The target is the sulfur carrier protein ThiS from Vibrio.

Target sequence: MSEIHIIINEQSQRVNAGASLKNIIQQFSLPEVGCVFAINNTVVPRSDWPTTCLNEGDAISLFQAIAGG

Starting nanobody (VHH), numbered sequentially along the chain: QVQLVESGGGLVQAGGSLRLSCAASGFTGPPTDMAWFRRAPGKEREFVAAIRWSTGTTFYTDSVKGRFTISRDHAKNTVSLQMNSLRPEDTAVYYCAAFVRLSPNSPFDTLSYWGQGTRVTVSA

Computed backbone of the complex, before any changes:
């Protein structure tokens, strides 16, 4: 199994080829509740996280809907 | 203190247009992204659109693609949402958000700042 490089919040990360967005969220302990994830420019609905696979060079963007301060 | 102030909401007939604006102040550095979310009565806040501050790259939820346009004005520190072809389903309170990286050593730590919201009502 080879690794691929993806970008999460502007930083390169190595993950296994064939990893799904759900796998990536779990691997990096990314927040799930109240969060919107996009791969490149496409928002990925939560129901699609387990079946949406990443490719070399993909960029993951995270937008939290929880109020901060 | 960081402040986000929305404006431009109102009552409009279906098929009409509105332009929302969000003025941002109090940041020590630029946000990574700014976005619009909305909350319809009885629903949770949902993502509408975002713009990457540095590059101008835009992101849209599917239901607004082709109808809404997010844009930024670096000189005024504002983000705008042009909403065309409005539908009753677009009725919601629209919130401006800004996202800031907490630490360069932790790419996953971001803070979000939110405005008070501006009400948009689209009548049939």
């Amino acid at each position: 199994m080879s690794e691929i490089h993806i970008i999460i919040n502007e930083q390169s990360q190595r993950v296994n080829a064939g990893a799904s967005l759900k796998n990536i969220i779990q691997q990096f302990s990314l927040p799930e509740v109240g969060c919107v994830f996009a791969i490149n420019n496409t928002v990925v609905p939560r129901s699609d996280w387990p079946t949406t696979c990443l490719n070399e060079g993909d960029a993951i963007s995270l937008f939290q809907a929880i109020a901060g301060g | 203190q960081v402040q986000l102030v929305e404006s431009g909401g109102g009552l409009v007939q279906a098929g009409g247009s509105l332009r929302l604006s969000c003025a941002a102040s109090g940041f020590t550095g630029p946000p990574t992204d700014m976005a619009w979310f909305r909350r319809a009565p009885g629903k949770e806040r949902e993502f509408v659109a975002a713009i990457r501050w540095s590059t101008g790259t835009t992101f849209y939820t599917d239901s607004v693609k082709g109808r809404f346009t997010i844009s930024r004005d670096h000189a005024k520190n504002t983000v705008s949402l042009q909403m065309n072809s409005l539908r009753p389903e677009d009725t919601a309170v629209y919130y401006c958000a800004a996202f800031v990286r907490l630490s360069p050593n932790s790419p996953f730590d971001t803070l979000s700042y939110w405005g008070q919201g501006t009400r948009v009502t689209v009548s049939a």

Every structure and every verdict on binding here comes from prediction, and none from measurement.

## Trial 1

Relative to the starting design, F99L+F108V+S112D probably binds the same. These substitutions remove two aromatic rings from the binder's CDR3 loop and add a negative charge. Neither version can be placed reliably on the target, so the starting sequence remains the working design.

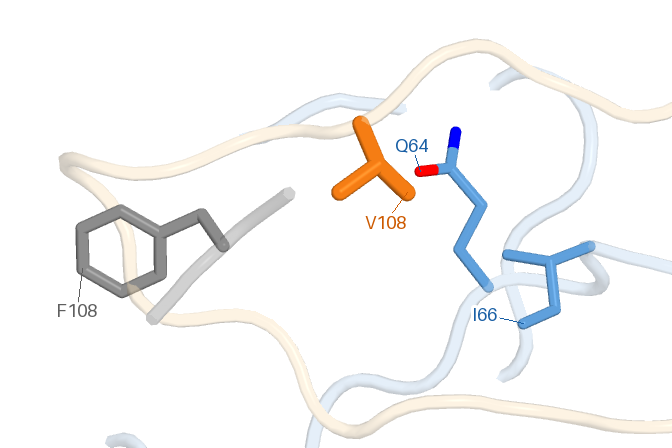
F108V near target Q64 and I66, with the old binder overlaid on the new pose (old side chain gray, new one orange, target residues blue). In every panel, a dashed line is a polar contact in that particular model; a bond that most other predictions lack is treated as absent in the text.

## Trial 2

R52K+T58H+P107K+S112L on the target: probable impairment. CDR2 exchanges one positive side chain for another and gains a histidine, while CDR3 gains a lysine and a leucine. The binding mode is still uncertain, so contacts cannot explain the decline.

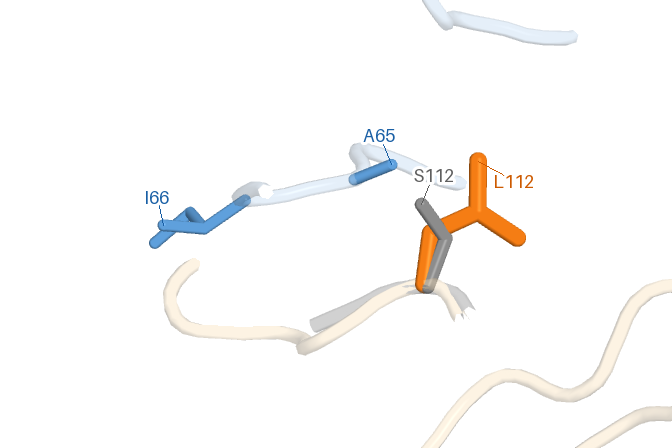
S112L near target A65 and I66, with the old binder overlaid on the new pose.

## Trial 3

The D33S+A50V variant is predicted to lose affinity for the target. It removes a negative charge from CDR1 and adds a branched hydrophobic side chain to CDR2. Again there is no dependable complex to interpret, and the pair is dropped.

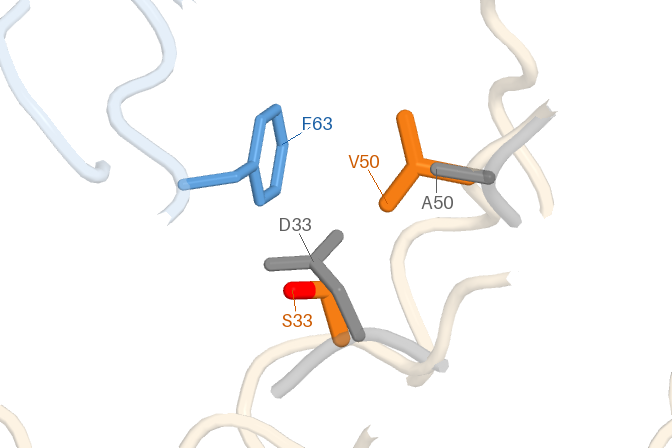
D33S and A50V, shown with target F63.

## Trial 4

A50W+R101Y+P107N is likely a setback. Two new aromatic side chains offer more surface to bury, and replacing proline can loosen a loop, yet no clear binding mode emerges. The starting sequence stays.

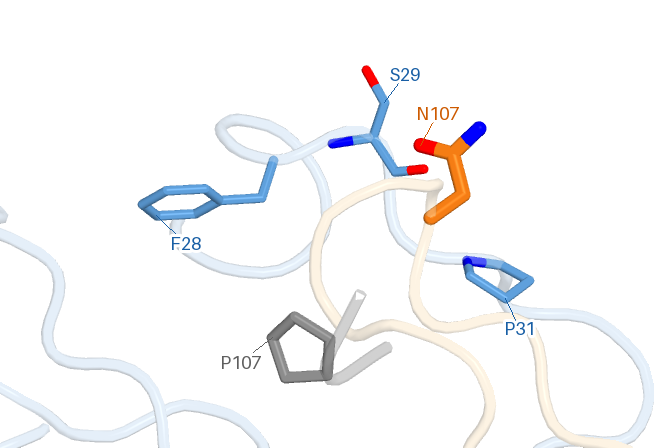
P107N near target F28, S29 and P31, with the old binder overlaid on the new pose.

## Trial 5

Now take R52Y+F59Y+F99Q+S112V: it is predicted to bind better, and it becomes the working design. For the first time, the nanobody settles into a defined position. In CDR2, Y52 hydrogen-bonds to target N9 and S61, while Y59 rests against target A38, N41 and S61. In CDR3, Q99 hydrogen-bonds to the backbone of target L62 and Q64, and both Q99 and V112 touch target F63.

A glutamine amide can satisfy exposed backbone groups as phenylalanine cannot, which may help fix the orientation. With four simultaneous substitutions, however, none can claim the credit alone.

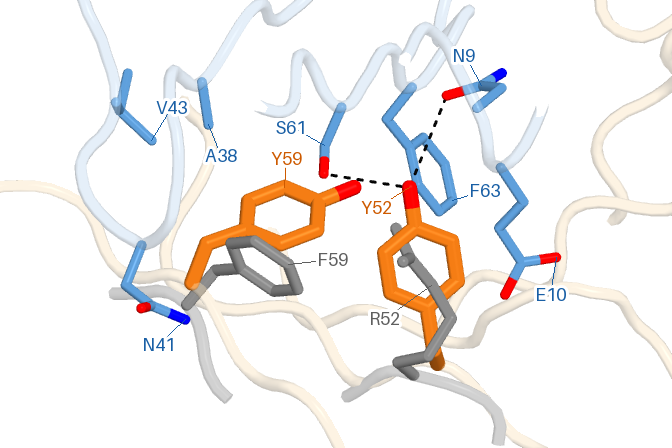
R52Y and F59Y among target N9, E10, A38, N41 and S61.

## Trial 6

Relative to the working design, Q99F+V112Q probably binds far worse, and it is discarded. The defined pose disappears. Binder position 99 loses the amide that bonded to the target backbone, and position 112 turns polar where valine met the ring of target F63. Either change could be responsible.

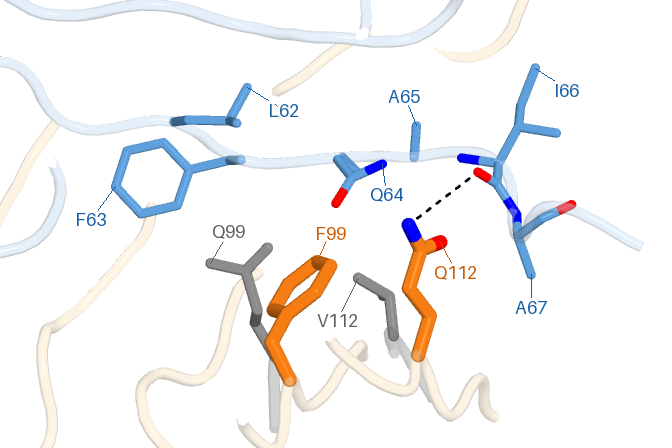
Q99F and V112Q along target residues L62 to A67.

## Trial 7

For T32S+Y59F, the verdict is probable impairment. Binder S32 only grazes target E10, where T32 had no lasting contact. F59 keeps the tyrosine's partners and adds target F63, while the packing of several other binder residues rearranges. The tyrosine hydroxyl may suit the polar surroundings of target N41 and S61, but no lost hydrogen bond confirms this. T32 and Y59 stay.

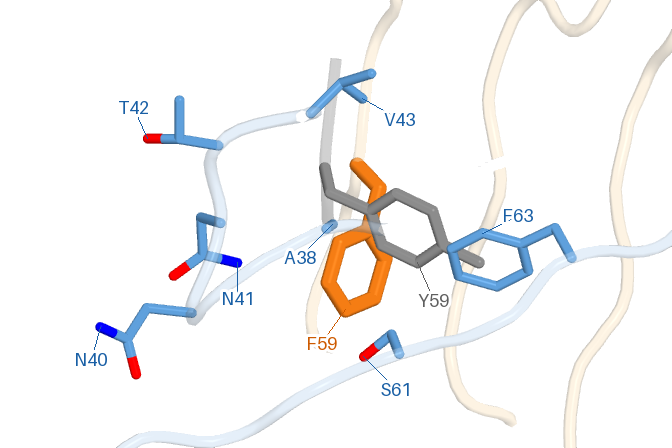
Y59F with target A38, N41, S61 and F63.

## Trial 8

The Y52H+T58A variant is expected to gain affinity, and it is carried forward. H52 keeps the hydrogen bond to target S61 but gives up the one to target N9. Binder position 58 loses its backbone hydrogen bond to target N41, while binder F108 gains contact with target L62.

Counting hydrogen bonds would therefore mislead us. The smaller side chains may let the whole interface seat more comfortably, though the local contacts do not establish that.

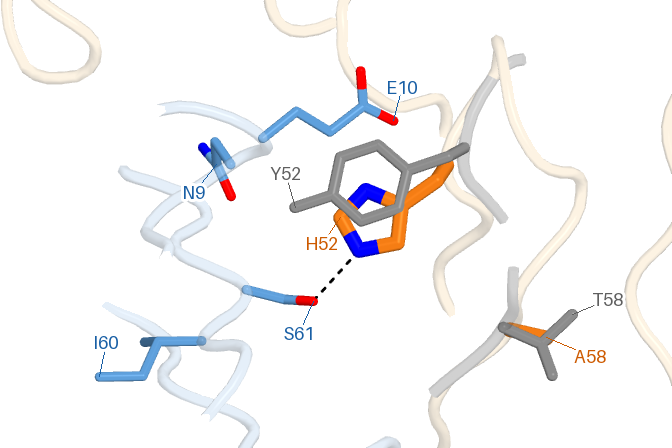
Y52H and T58A with target N9, E10, I60 and S61.

## Trial 9

S106N+T110V is likely an improvement, and both substitutions join the working design. S106 only brushed target Q11, and N106 has no consistent partner. V110 replaces threonine's hydrogen bond to target Q64 with simple packing. Valine has nearly the same shape as threonine and may be cheaper to bury, having no hydroxyl to strip of water. Elsewhere, binder H52 reaches target N9, and the A58 backbone regains the bond to target N41.

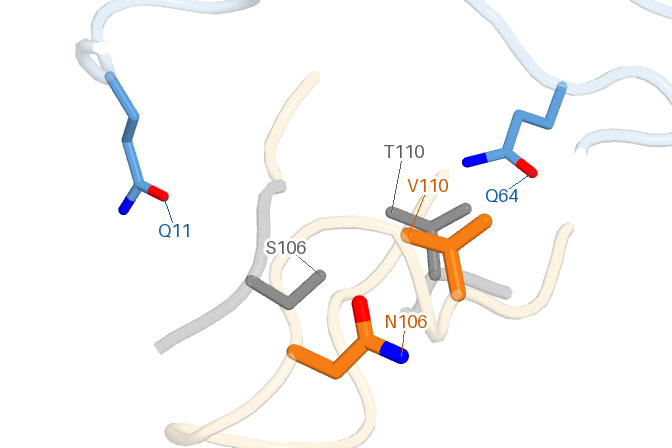
S106N and T110V with target Q11 and Q64.

## Trial 10

Now take D33E+Y59L+A97S+F108Y: it is predicted to bind far worse, with no reliable placement, and is rejected. In the working design, F108 nestles among target I8, Q13, F28, L30 and L62, a mostly hydrophobic site where an added hydroxyl could be costly. Binder D33 and A97 both touch target F63, so extra length or polarity might disturb them, and L59 lacks the tyrosine's flat ring. These effects cannot be separated.

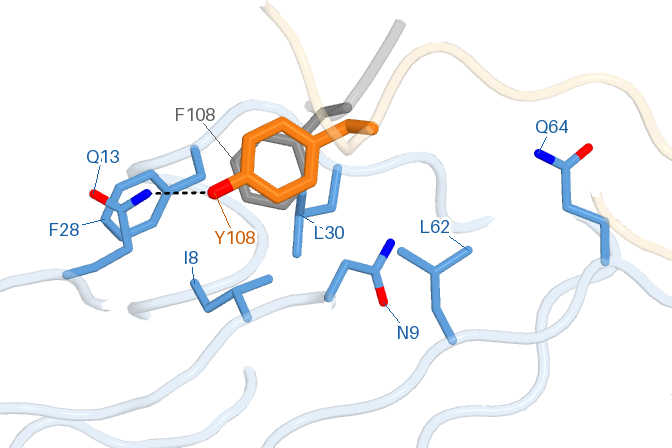
F108Y among target I8, Q13, F28, L30 and L62.

## Trial 11

Relative to the working design, A97M+Q99Y probably binds much worse. Both original residues lie against target F63, and both replacements are larger. Crowding, or the loss of Q99's bond to the target Q64 backbone, could explain why the nanobody no longer docks convincingly. Neither substitution is kept.

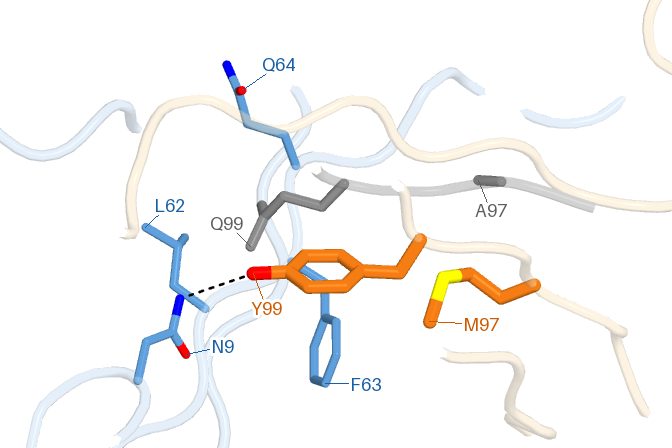
A97M and Q99Y with target N9, L62, F63 and Q64.

## Trial 12

Q99M+V110H on the target: probable severe impairment. Methionine is close to glutamine in size but cannot reproduce its amide hydrogen bond, and histidine puts a polar ring where compact V110 met target Q64. The pose becomes uncertain, so these explanations are tentative. The working design stands.

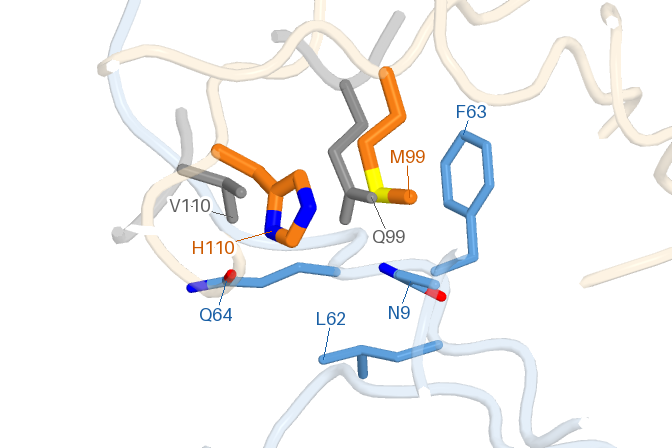
Q99M and V110H with target N9, L62, F63 and Q64.

## Trial 13

The H52Y+A58T variant is predicted to lose a great deal of affinity and is set aside. This reverses trial 8 in a newer background. Y52 still hydrogen-bonds to target S61, and the T58 backbone to target N41, but Y52 leans on target E10 and F63 in place of N9.

Farther away, binder A97 loses target F63, and binder F108 loses its backbone hydrogen bond to target Q64. Added bulk in CDR2 thus seems to unsettle CDR3.

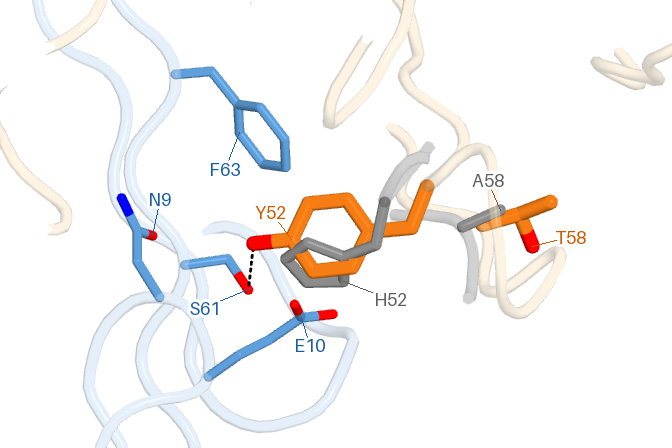
H52Y and A58T with target N9, E10, S61 and F63.

## Trial 14

T55S+Q99F is likely a major setback. It trims a methyl group from T55, which touches target E10, and again removes the amide that bonds to the target Q64 backbone. No trustworthy pose remains, and the pair is dropped. The resemblance to trial 6 casts suspicion on Q99F.

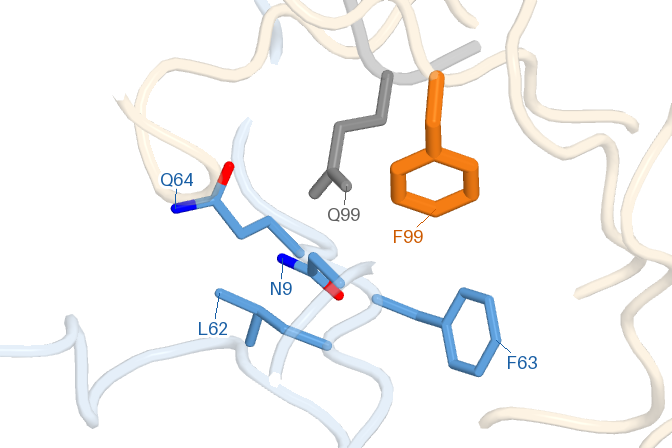
Q99F with target N9, L62, F63 and Q64.

## Trial 15

Now take G29I+T55S+P107M: it is predicted to bind better, and it becomes the working design. P107 only skimmed target Q11 and Q13, whereas the longer, flexible M107 lies against both and reaches hydrophobic target I8. S55 forms a hydrogen bond to target E10, where threonine merely packed, and binder H52 now touches that glutamate too. Binder position 29 has no stable contact before or after.

The contacts point to M107 and S55, without separating them. T55S appearing in an improved design also strengthens the case against Q99F in trial 14.

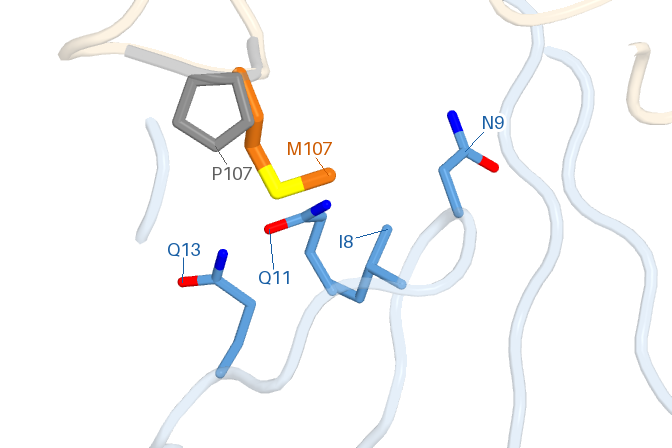
P107M with target I8, N9, Q11 and Q13.

## Trial 16

Relative to the working design, Y59W+A97L+V110I probably binds far worse. Each substitution enlarges a binder residue already in contact: Y59 with target A38, N41 and S61, A97 with target F63, and V110 with target Q64. The loss of a defined pose suggests that at least one site has no room to spare. All three are rejected.

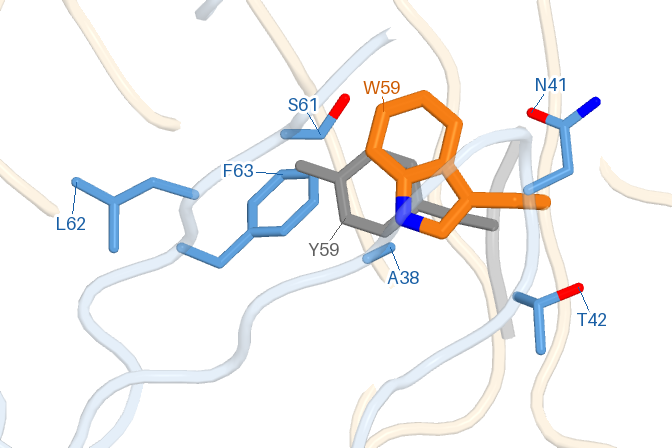
Y59W with target A38, N41, T42, S61 and F63.

## Trial 17

For A58T+Q99F, the verdict is probable severe impairment, and the working design is unchanged. A58 makes only glancing contact with target N41, while Q99 touches target F63 and bonds to the adjoining backbone. As with each earlier return to F99, the complex becomes ill-defined, although T58 may share the blame.

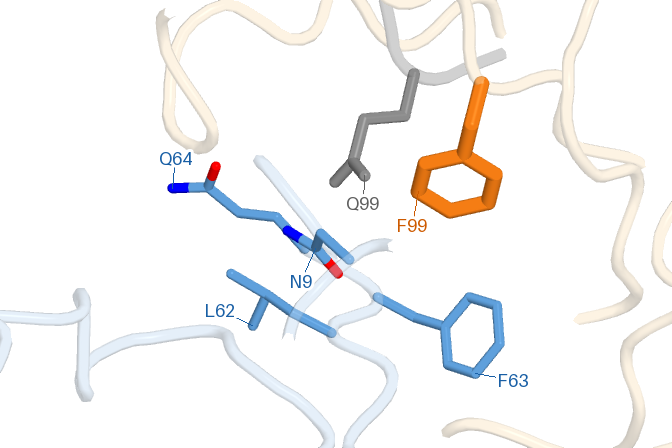
Q99F beside target N9 and residues L62 to Q64.

## Trial 18

The Q99M+V112I variant is expected to lose much of its affinity and is not kept. Here a pose survives for inspection. M99 touches target F63 and Q64 but lacks the backbone hydrogen bond, and I112 extends beyond target F63 to Q64 and A65.

Meanwhile, binder M107 loses target I8 and Q11, and binder F108 trades target I8 for P31. Extra packing in one part of CDR3 appears to come at the cost of the fit in another.

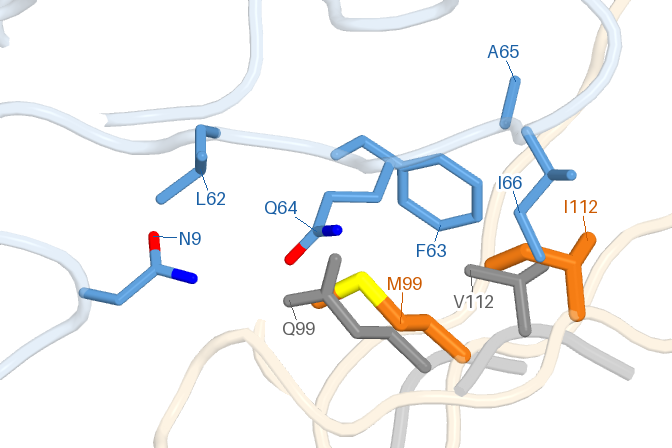
Q99M and V112I with target N9 and residues L62 to I66.

## Trial 19

H52R+Q99I is likely a major setback, and it is discarded. A long, charged arginine replaces the compact ring that fitted against target N9, E10 and S61. Isoleucine cannot supply Q99's side-chain bond to the target Q64 backbone. Although arginine could in principle pair with target E10, no credible pose emerges to support that idea.

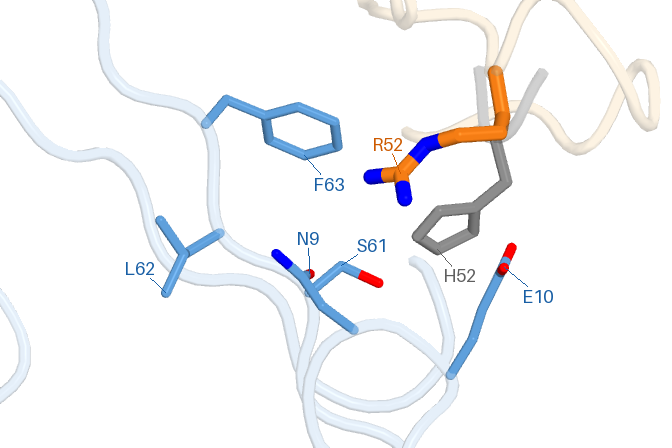
H52R with target N9, E10, S61, L62 and F63.

## What the predictions favor

The best design is the one from trial 15, with a confidently modelled interface and far better predicted binding than the start. It carries G29I+R52H+T55S+T58A+F59Y+F99Q+S106N+P107M+T110V+S112V.

Final sequence: QVQLVESGGGLVQAGGSLRLSCAASGFTIPPTDMAWFRRAPGKEREFVAAIHWSSGTAYYTDSVKGRFTISRDHAKNTVSLQMNSLRPEDTAVYYCAAQVRLSPNNMFDVLVYWGQGTRVTVSA

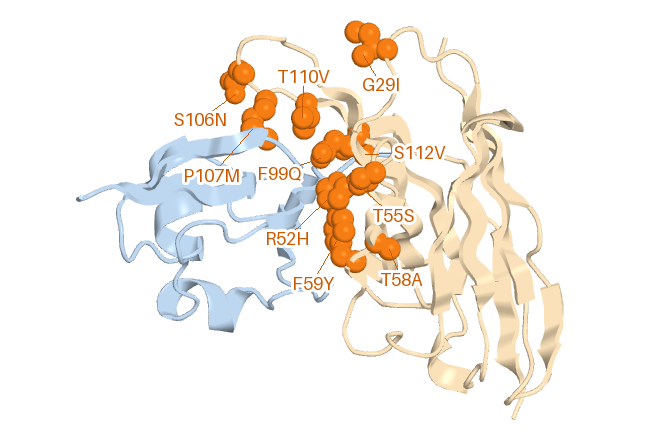
The final complex, with the target pale blue, the binder pale orange and side chains that differ from the start as orange spheres.

The modelled interface centers on target F63, which is surrounded by binder D33, A35, F37, A97, Q99 and V112. Here the predictions favor compact side chains at 97 and 112 and, most consistently, glutamine at 99, whose amide reaches the target backbone. Every replacement of Q99 fares far worse, though always in company with another substitution.

Elsewhere in CDR3, they favor hydrophobic side chains: F108 among target I8, F28, L30 and L62, a flexible M107 reaching target I8, and a small V110 against target Q64. In CDR2, they favor modest polar groups, H52 and S55, for bonding to target S61 and E10, together with alanine at 58 and tyrosine at 59. The binder's framework adds contacts through F47, Y60, K65 and W114, which these trials never vary.

The changes to avoid, as far as combined substitutions can show, are removing the amide at binder position 99, adding bulk at 52, 59, 97 or 110, and adding polarity at 108 or 112. The predictions reward a close fit around target F63 and well-placed hydrogen bonds more than sheer side-chain size.